Editing a minibinder against a scabin-related ADP-ribosyltransferase

Target, a scabin-related ADP-ribosyltransferase from Pseudomonadota (possibly one domain of it): MNLYRYAPNPVSWIDPWGLACEGDGAGKPSGKPGFVFRGDGRSPDVVFSEGFQPLGKNTDLYNYALKNEPSIFVSTSKSPTAAREFAEMQGGGYVYTIKGQPGGIDVNAVLGSKSPFPHELEIAVPGGIHPSSIMGARQVDPNGSFIGPFIKNPVYVGN

Starting minibinder, 64 residues: MTFKELAKKYPNAVEAVLMVNEADPELSIDELRDKARDSLSNHGVYDEEAVELILDRIREIRAQ

Here is the predicted structure of the unmutated complex.
Amino acid sequence: MNLYRYAPNPVSWIDPWGLACEGDGAGKPSGKPGFVFRGDGRSPDVVFSEGFQPLGKNTDLYNYALKNEPSIFVSTSKSPTAAREFAEMQGGGYVYTIKGQPGGIDVNAVLGSKSPFPHELEIAVPGGIHPSSIMGARQVDPNGSFIGPFIKNPVYVGN
Amino acid sequence: MTFKELAKKYPNAVEAVLMVNEADPELSIDELRDKARDSLSNHGVYDEEAVELILDRIREIRAQ
Repeated sequence: MNLYRYAPNPVSWIDPWGLACEGDGAGKPSGKPGFVFRGDGRSPDVVFSEGFQPLGKNTDLYNYALKNEPSIFVSTSKSPTAAREFAEMQGGGYVYTIKGQPGGIDVNAVLGSKSPFPHELEIAVPGGIHPSSIMGARQVDPNGSFIGPFIKNPVYVGN
Repeated sequence: MTFKELAKKYPNAVEAVLMVNEADPELSIDELRDKARDSLSNHGVYDEEAVELILDRIREIRAQ
């Protein structure tokens, strides 16, 4: 399944080295927090209050990335398209925009060629995501399209 | 390359930065430059001209 939306137009000239850098540990030496997205069927009323909590105690990153069984991890993605598709798979929902998590694990960087779904650009967050890290959300209809305005999280704390 | 061409080739990378600008419009252009560079790097793009195309688009959005 192709998680990227695209038009039929020609390919850009600026990316030949981009493909060659796959697996380069997209983690940056800058040290600045990034941002991530999570598609989830739960509404902001729940998520802005509770955050995202891990569902289990298993620490095996590879099996989590492959099977999504209960673990210490909460899944996020650097790809808005992946996040929309996860919300779509739940019959619609929301994409949450989240401040970069310091302990987040870049699944592709750690697993390299073993990463089961490299197009998802997954960041696995051990221990969950506190509500203060969640910037807000946008609703996704059952077709994966954003609908409605950005919903700010009143308890978000920017740095 | 134009912003339209960049957004067509790398829609996820571009959209991610635009979504962050929407979520936190108080971010400085310098902070957004770092986020744009990071986002493009996730797609194997290391061209600083591409970073500046995204920032120019954000400047246009903010001026509206």

The site was a hydrophobic patch, including target Phe35, Phe37, Pro80, Met135, Phe146 and Phe150, bordered by polar Ser79 and Thr81 and basic Lys78, Arg84 and Arg138. The binder lay against it mainly through helix 2, with some contact from helix 3. All structures and effects here came from computed predictions of the interface, not measurements. Each round edited the parent sequence, meaning the best design up to that point.

Round 1. Incorporating D47P was predicted to leave affinity about unchanged. Binder position 47 sat in a loop, and neither aspartate nor proline held a steady contact with the target. The pose shifted, but trading a charge for a rigid ring brought no gain, so the starting design remained the parent sequence.

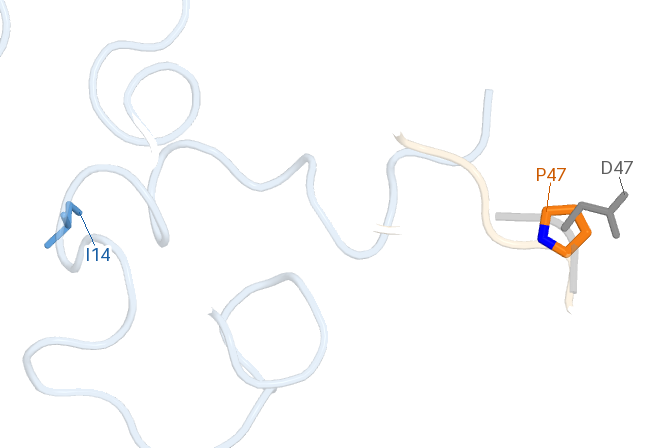
D47P near target Ile14, with the old side chain gray, the new one orange and target residues blue, as in all the close-ups. Each close-up shows one of several predicted models, with close polar atoms joined by dashes; the text follows the consensus of the predictions, so the two can differ.

Round 2. Where Y46I was made, predicted affinity was preserved. This neighboring loop position had no lasting target contact as either tyrosine or isoleucine. The binder settled differently, but the aromatic ring seemed dispensable. The edit was not kept.

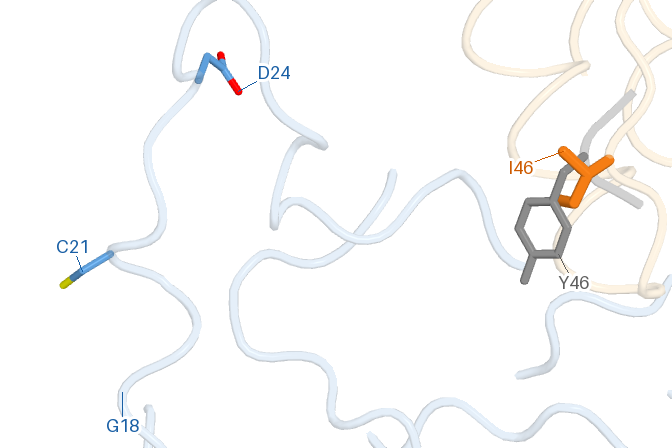
Y46I with target Gly18, Cys21 and Asp24.

Round 3. Bottom line on E22S: much poorer predicted binding. Binder Glu22, in helix 2, had formed a salt bridge with target Arg138 and rested against Phe150. The serine variant could not be placed reliably on the target. Serine is short and uncharged, so it probably supplied neither interaction, and it was dropped.

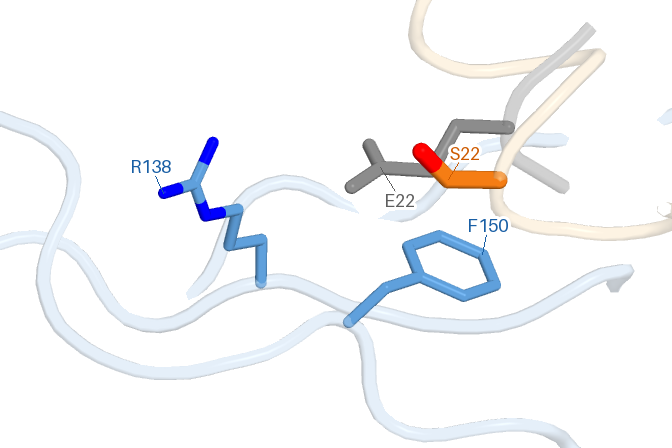
E22S with target Arg138 and Phe150.

Round 4. The K9L variant was predicted to bind about equally well. Neither lysine nor leucine at this helix 1 position engaged the target consistently. The pose moved and binder Ala16 lost touch with target Phe35, at no evident cost. The parent sequence stayed.

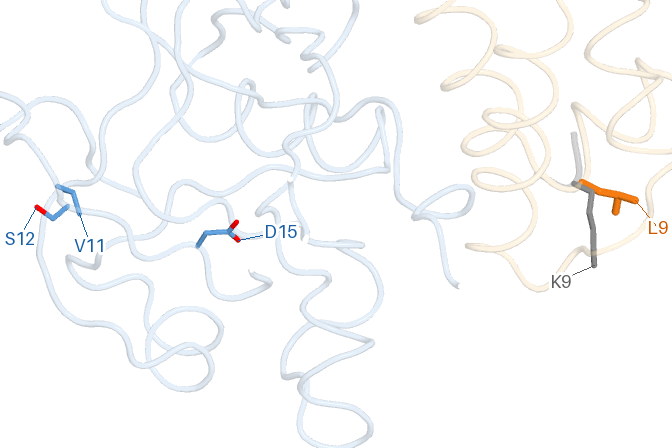
K9L with target Val11, Ser12 and Asp15.

Round 5. If I had to sum up the prediction for A16M, it'd be much worse. Binder Ala16, in helix 2, had nestled against target Phe35, Phe37 and Pro80. Methionine suits hydrophobic surroundings, yet no dependable pose emerged. My reading was that there was room for a methyl group and little else. Alanine stayed.

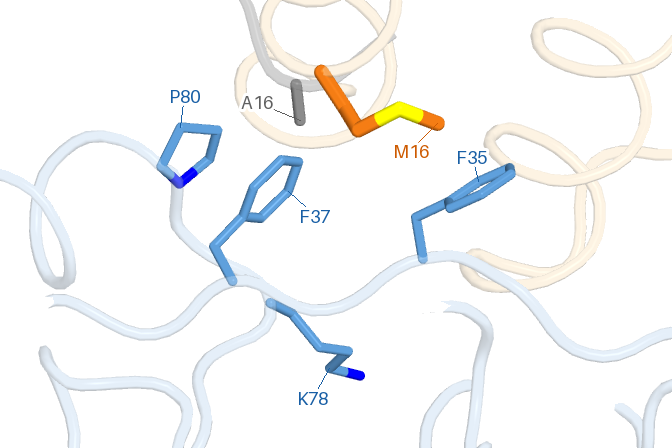
A16M with target Phe35, Phe37, Lys78 and Pro80.

Round 6. So here's the deal with G44N: modelled binding was about the same. Binder loop residue 44 made no steady target contact before or after. The pose shifted and binder Ala16 again came away from target Phe35. The loop apparently accepted a polar side chain, but the edit was not carried forward.

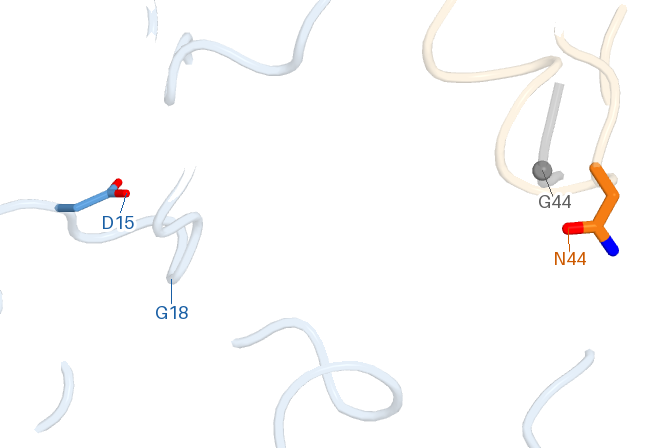
G44N with target Asp15 and Gly18.

Round 7. Incorporating N42I barely altered predicted affinity. Binder Asn42, in helix 3, had both hydrogen-bonded to and leaned on target Lys78. Isoleucine kept only the packing, while in the shifted pose binder Asn12 picked up packing against target Ser79. The hydrogen bond thus looked expendable, or its loss was offset. The parent sequence was unchanged.

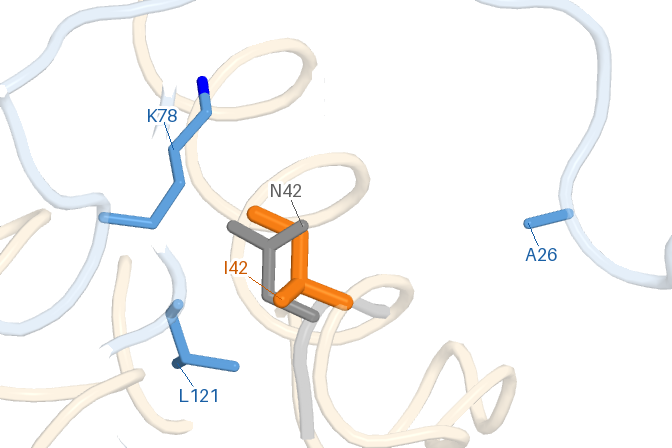
N42I with target Ala26, Lys78 and Leu121.

Round 8. Where S39R was made, predicted affinity fell steeply. Binder Ser39, in helix 3, had only grazed target Phe35, and the arginine variant had no trustworthy pose. A long, positive side chain may have crowded the interface or been repelled by nearby target Lys78. The edit was discarded.

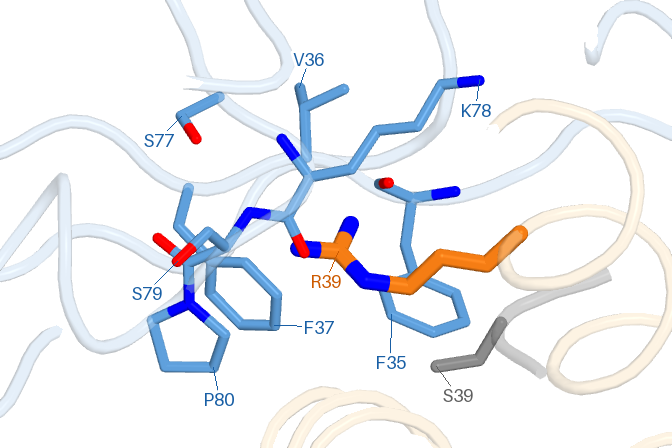
S39R, overlaid on the parent's pose, with target residues including Phe35, Phe37, Lys78 and Pro80.

Round 9. Bottom line on M19R: far weaker binding was predicted. Binder Met19 had reached from helix 2 into the hydrophobic patch at target Phe37, Pro80 and Phe146. With arginine, the binder's placement became uncertain. Burying a charge among those rings would be costly, which likely explained the drop. Methionine stayed.

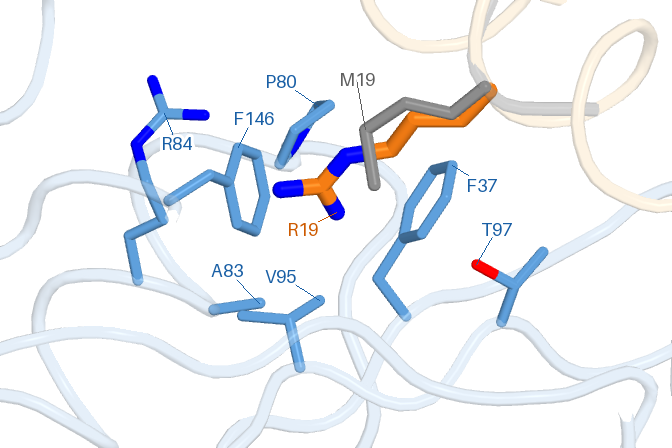
M19R, overlaid on the parent's pose, with target residues including Phe37, Pro80, Arg84 and Phe146.

Round 10. The A16L variant was expected to bind much worse. Alanine's close fit against target Phe35, Phe37 and Pro80 gave way to no reliable arrangement. Like methionine, leucine was hydrophobic but presumably too big to let helix 2 lie close, and it was dropped.

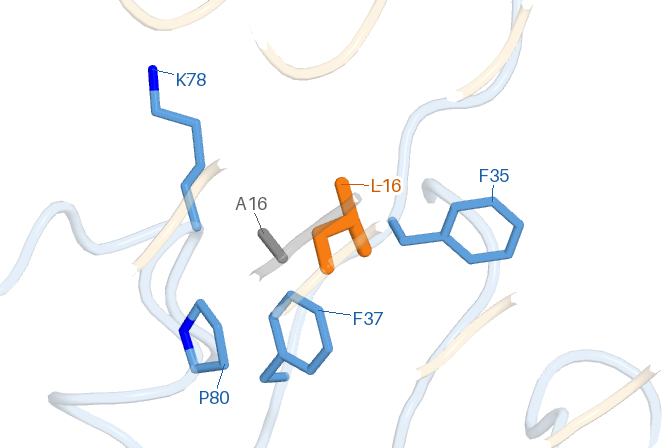
A16L with target Phe35, Phe37, Lys78 and Pro80.

Round 11. If I had to sum up E22M, it'd be a large predicted loss. Methionine has roughly glutamate's reach and might have covered target Phe150, but it could not form the salt bridge to Arg138. No convincing pose resulted, suggesting that length alone was not enough. Glutamate stayed.

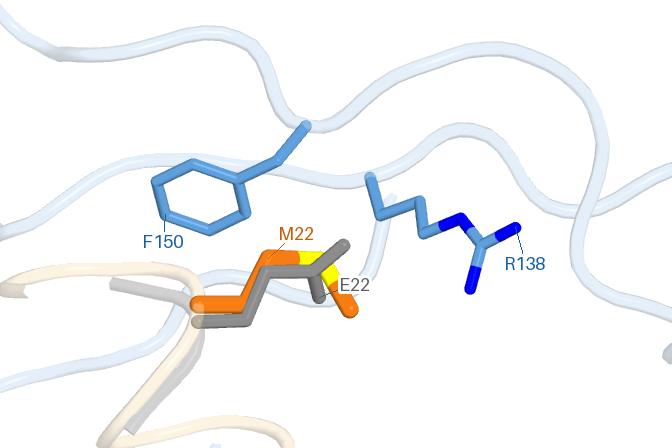
E22M with target Arg138 and Phe150.

Round 12. Here's the deal with E22P: it bound far worse in the prediction. Glutamate's contacts with target Arg138 and Phe150 were replaced by an unreliable pose. Proline removed the charge, as serine and methionine had, and may also have distorted helix 2, since it lacks a backbone NH. It was rejected.

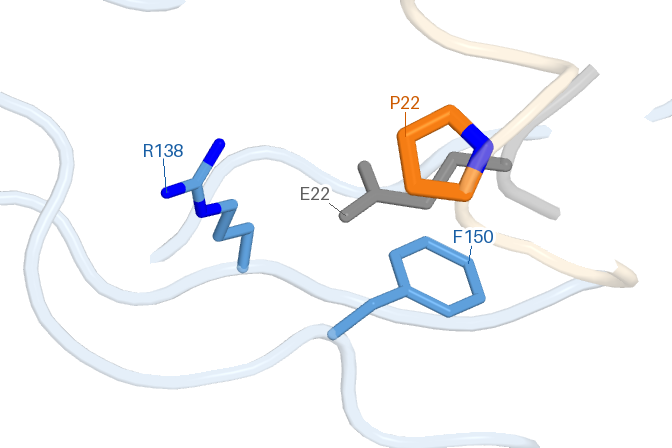
E22P with target Arg138 and Phe150.

Round 13. Incorporating A16V sharply reduced predicted affinity. Even this modest enlargement against target Phe35, Phe37 and Pro80 left the binder without a credible pose. Valine is also a poorer helix former, but excess bulk was the simplest explanation covering valine, leucine and methionine. Ala16 was retained.

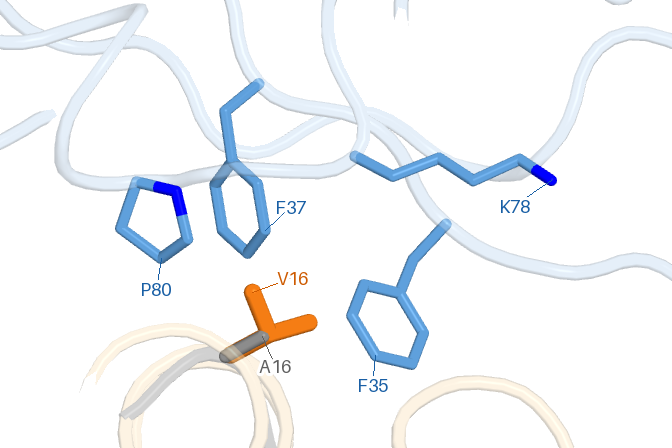
A16V, overlaid on the parent's pose, with target Phe35, Phe37, Lys78 and Pro80.

Round 14. Where G44P was made, predicted affinity dropped. The loop residue still had no steady target contact, but the pose changed: binder Asp38 came against target Pro33, and binder Asn12 lost its hydrogen bond to the backbone of target Thr81. Since asparagine had been tolerated here, proline's restricted backbone was the likely cause. It was not kept.

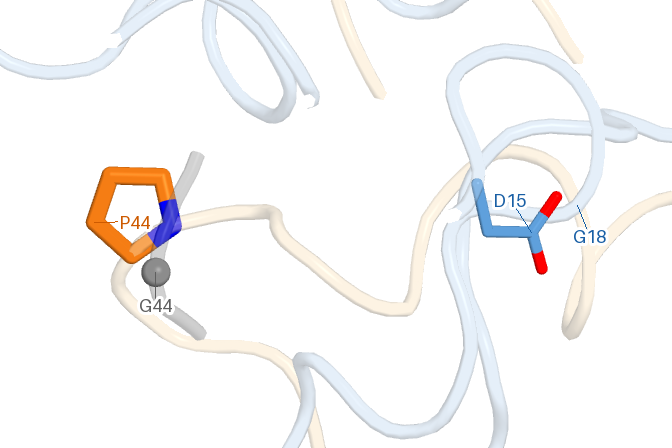
G44P with target Asp15 and Gly18.

Round 15. Bottom line on M1I: predicted binding was essentially unaffected. The binder's first residue formed no stable target contact as methionine or isoleucine, so the swap had little to act on. The starting design was still the parent sequence.

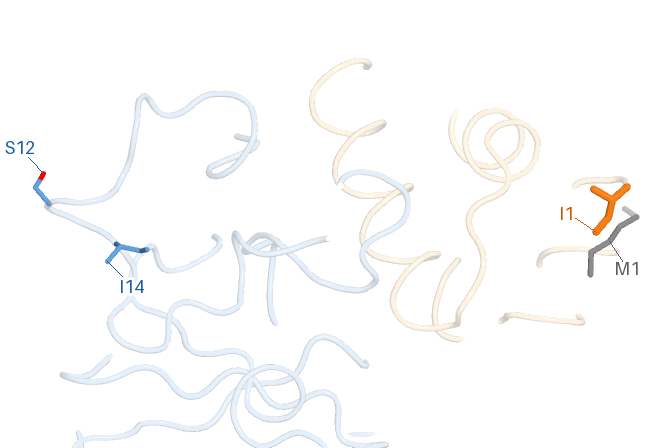
M1I with target Ser12 and Ile14.

Round 16. The N12D variant was predicted to bind better. Binder Asn12, in helix 2, had hydrogen-bonded to target Ser79 and Thr81, including the Thr81 backbone. Aspartate kept those bonds and packed against Ser79 instead of Pro80. A carboxylate is a strong acceptor for hydroxyl and backbone NH groups, which may have explained the gain. The rearrangement at target Lys78 could also have contributed, as it left binder Asn42 and formed a salt bridge with binder Asp38. N12D became the parent sequence.

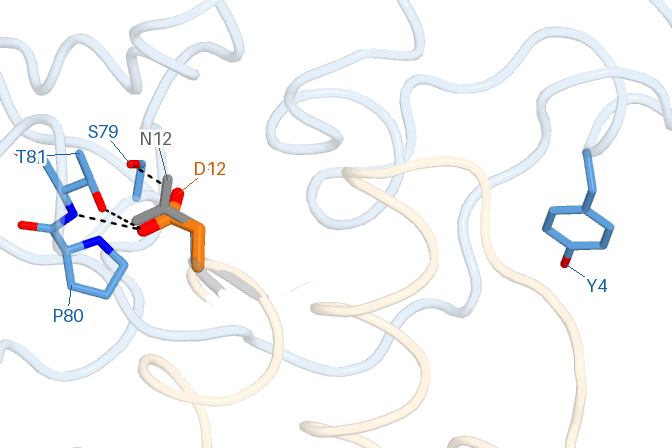
N12D with target Tyr4, Ser79, Pro80 and Thr81.

Round 17. In a word, the prediction for E22I was worse. In the new parent sequence, binder Glu22 rested on target Phe150 without a steady salt bridge to Arg138. Isoleucine kept that packing, and binder Asn42 regained its hydrogen bond to target Lys78, so the contacts did not explain the decline. Losing the negative charge near Arg138 would fit all the edits tried here. Glutamate stayed.

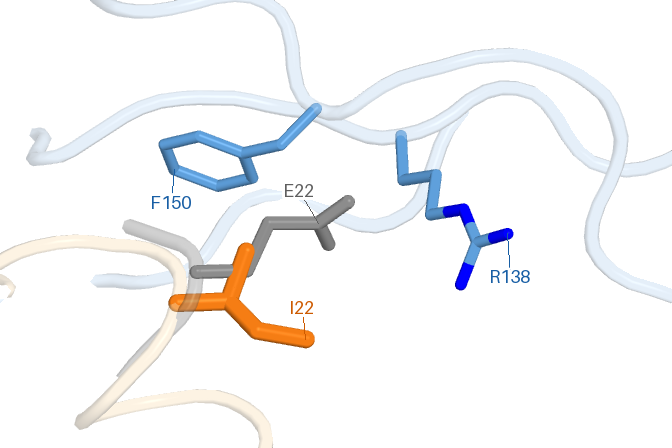
E22I with target Arg138 and Phe150.

Round 18. So here's the deal with A23V: predicted binding was much worse. Binder Ala23, in helix 2, had fitted against target Thr97, Met135 and Phe150. Valine kept Met135 and Phe150 but lost Thr97. Target Lys78 also lost its salt bridge to binder Asp38 and packed against binder Asn42. The branched side chain probably disturbed the seating of the helix, and it was dropped.

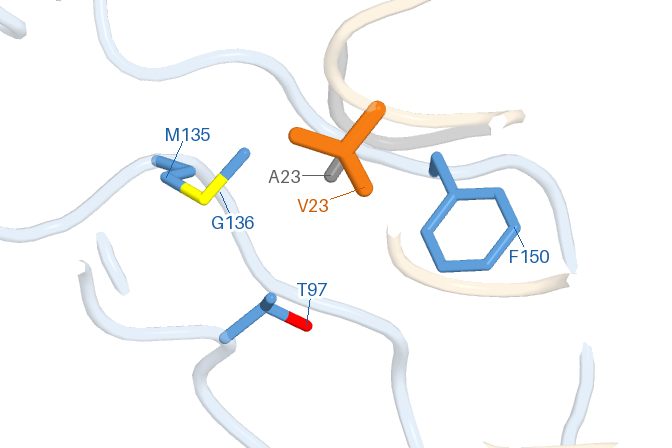
A23V with target Thr97, Met135, Gly136 and Phe150.

Round 19. Incorporating N42D gave a large boost in predicted affinity. In the parent sequence, binder Asn42 lay against target Leu121. Aspartate preserved that contact and added a salt bridge to target Lys78, which also paired with binder Asp38. With shape nearly unchanged, and isoleucine having made little difference on the earlier parent, charge was the likely source of the gain. The edit was kept.

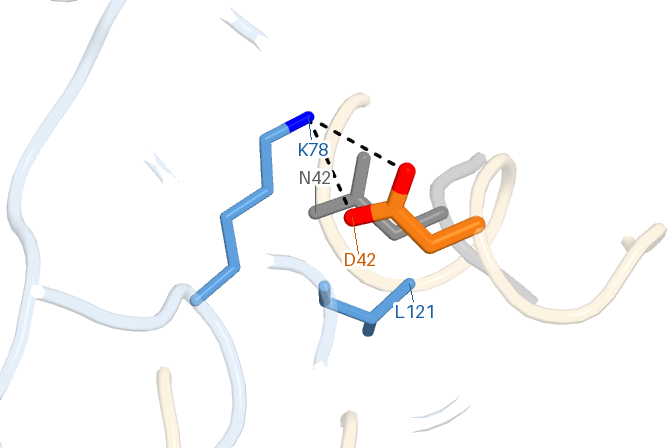
N42D with target Lys78 and Leu121.

The best design overall was N12D/N42D, with a confidently modelled interface and far better predicted binding than the start: MTFKELAKKYPDAVEAVLMVNEADPELSIDELRDKARDSLSDHGVYDEEAVELILDRIREIRAQ

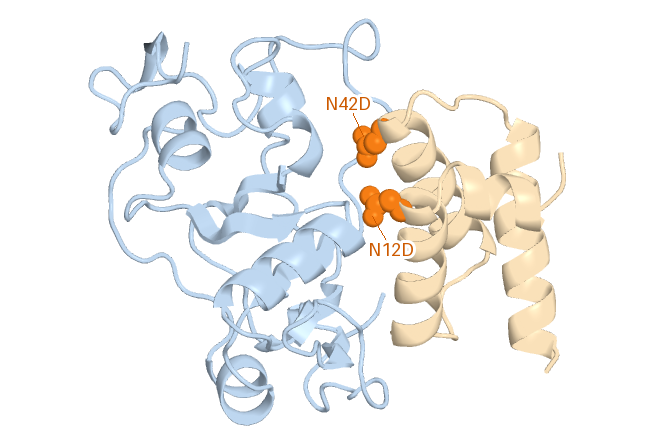
The final complex, with the target pale blue, the binder pale orange and the changed side chains of N12D/N42D as orange spheres.

For this target, the predictions favored a close-fitting hydrophobic face on helix 2. That meant alanine at binder position 16, against target Phe37 and Pro80, and at 23, against Thr97, Met135 and Phe150. Between them, binder Met19 supplied a longer nonpolar side chain for target Phe37, Pro80 and Phe146.

Around that core, they favored acidic binder residues: Asp12 for target Ser79 and Thr81, Glu22 for Arg138 and Phe150, and Asp42 for Lys78. Other binder residues supported the final interface but were never edited. Glu15 and Asp38 paired with target Arg84 and Lys78, Asp24 hydrogen-bonded to Tyr156, Val20 and Leu27 covered Phe35, and Lys35 bonded to the Phe35 backbone.

The things to avoid, by these predictions, were extra bulk at binder positions 16 and 23, arginine at 19 or 39, an uncharged residue at 22, and proline at 44. The edits tried at 1, 9, 46 and 47, which had no steady target contact, made little difference.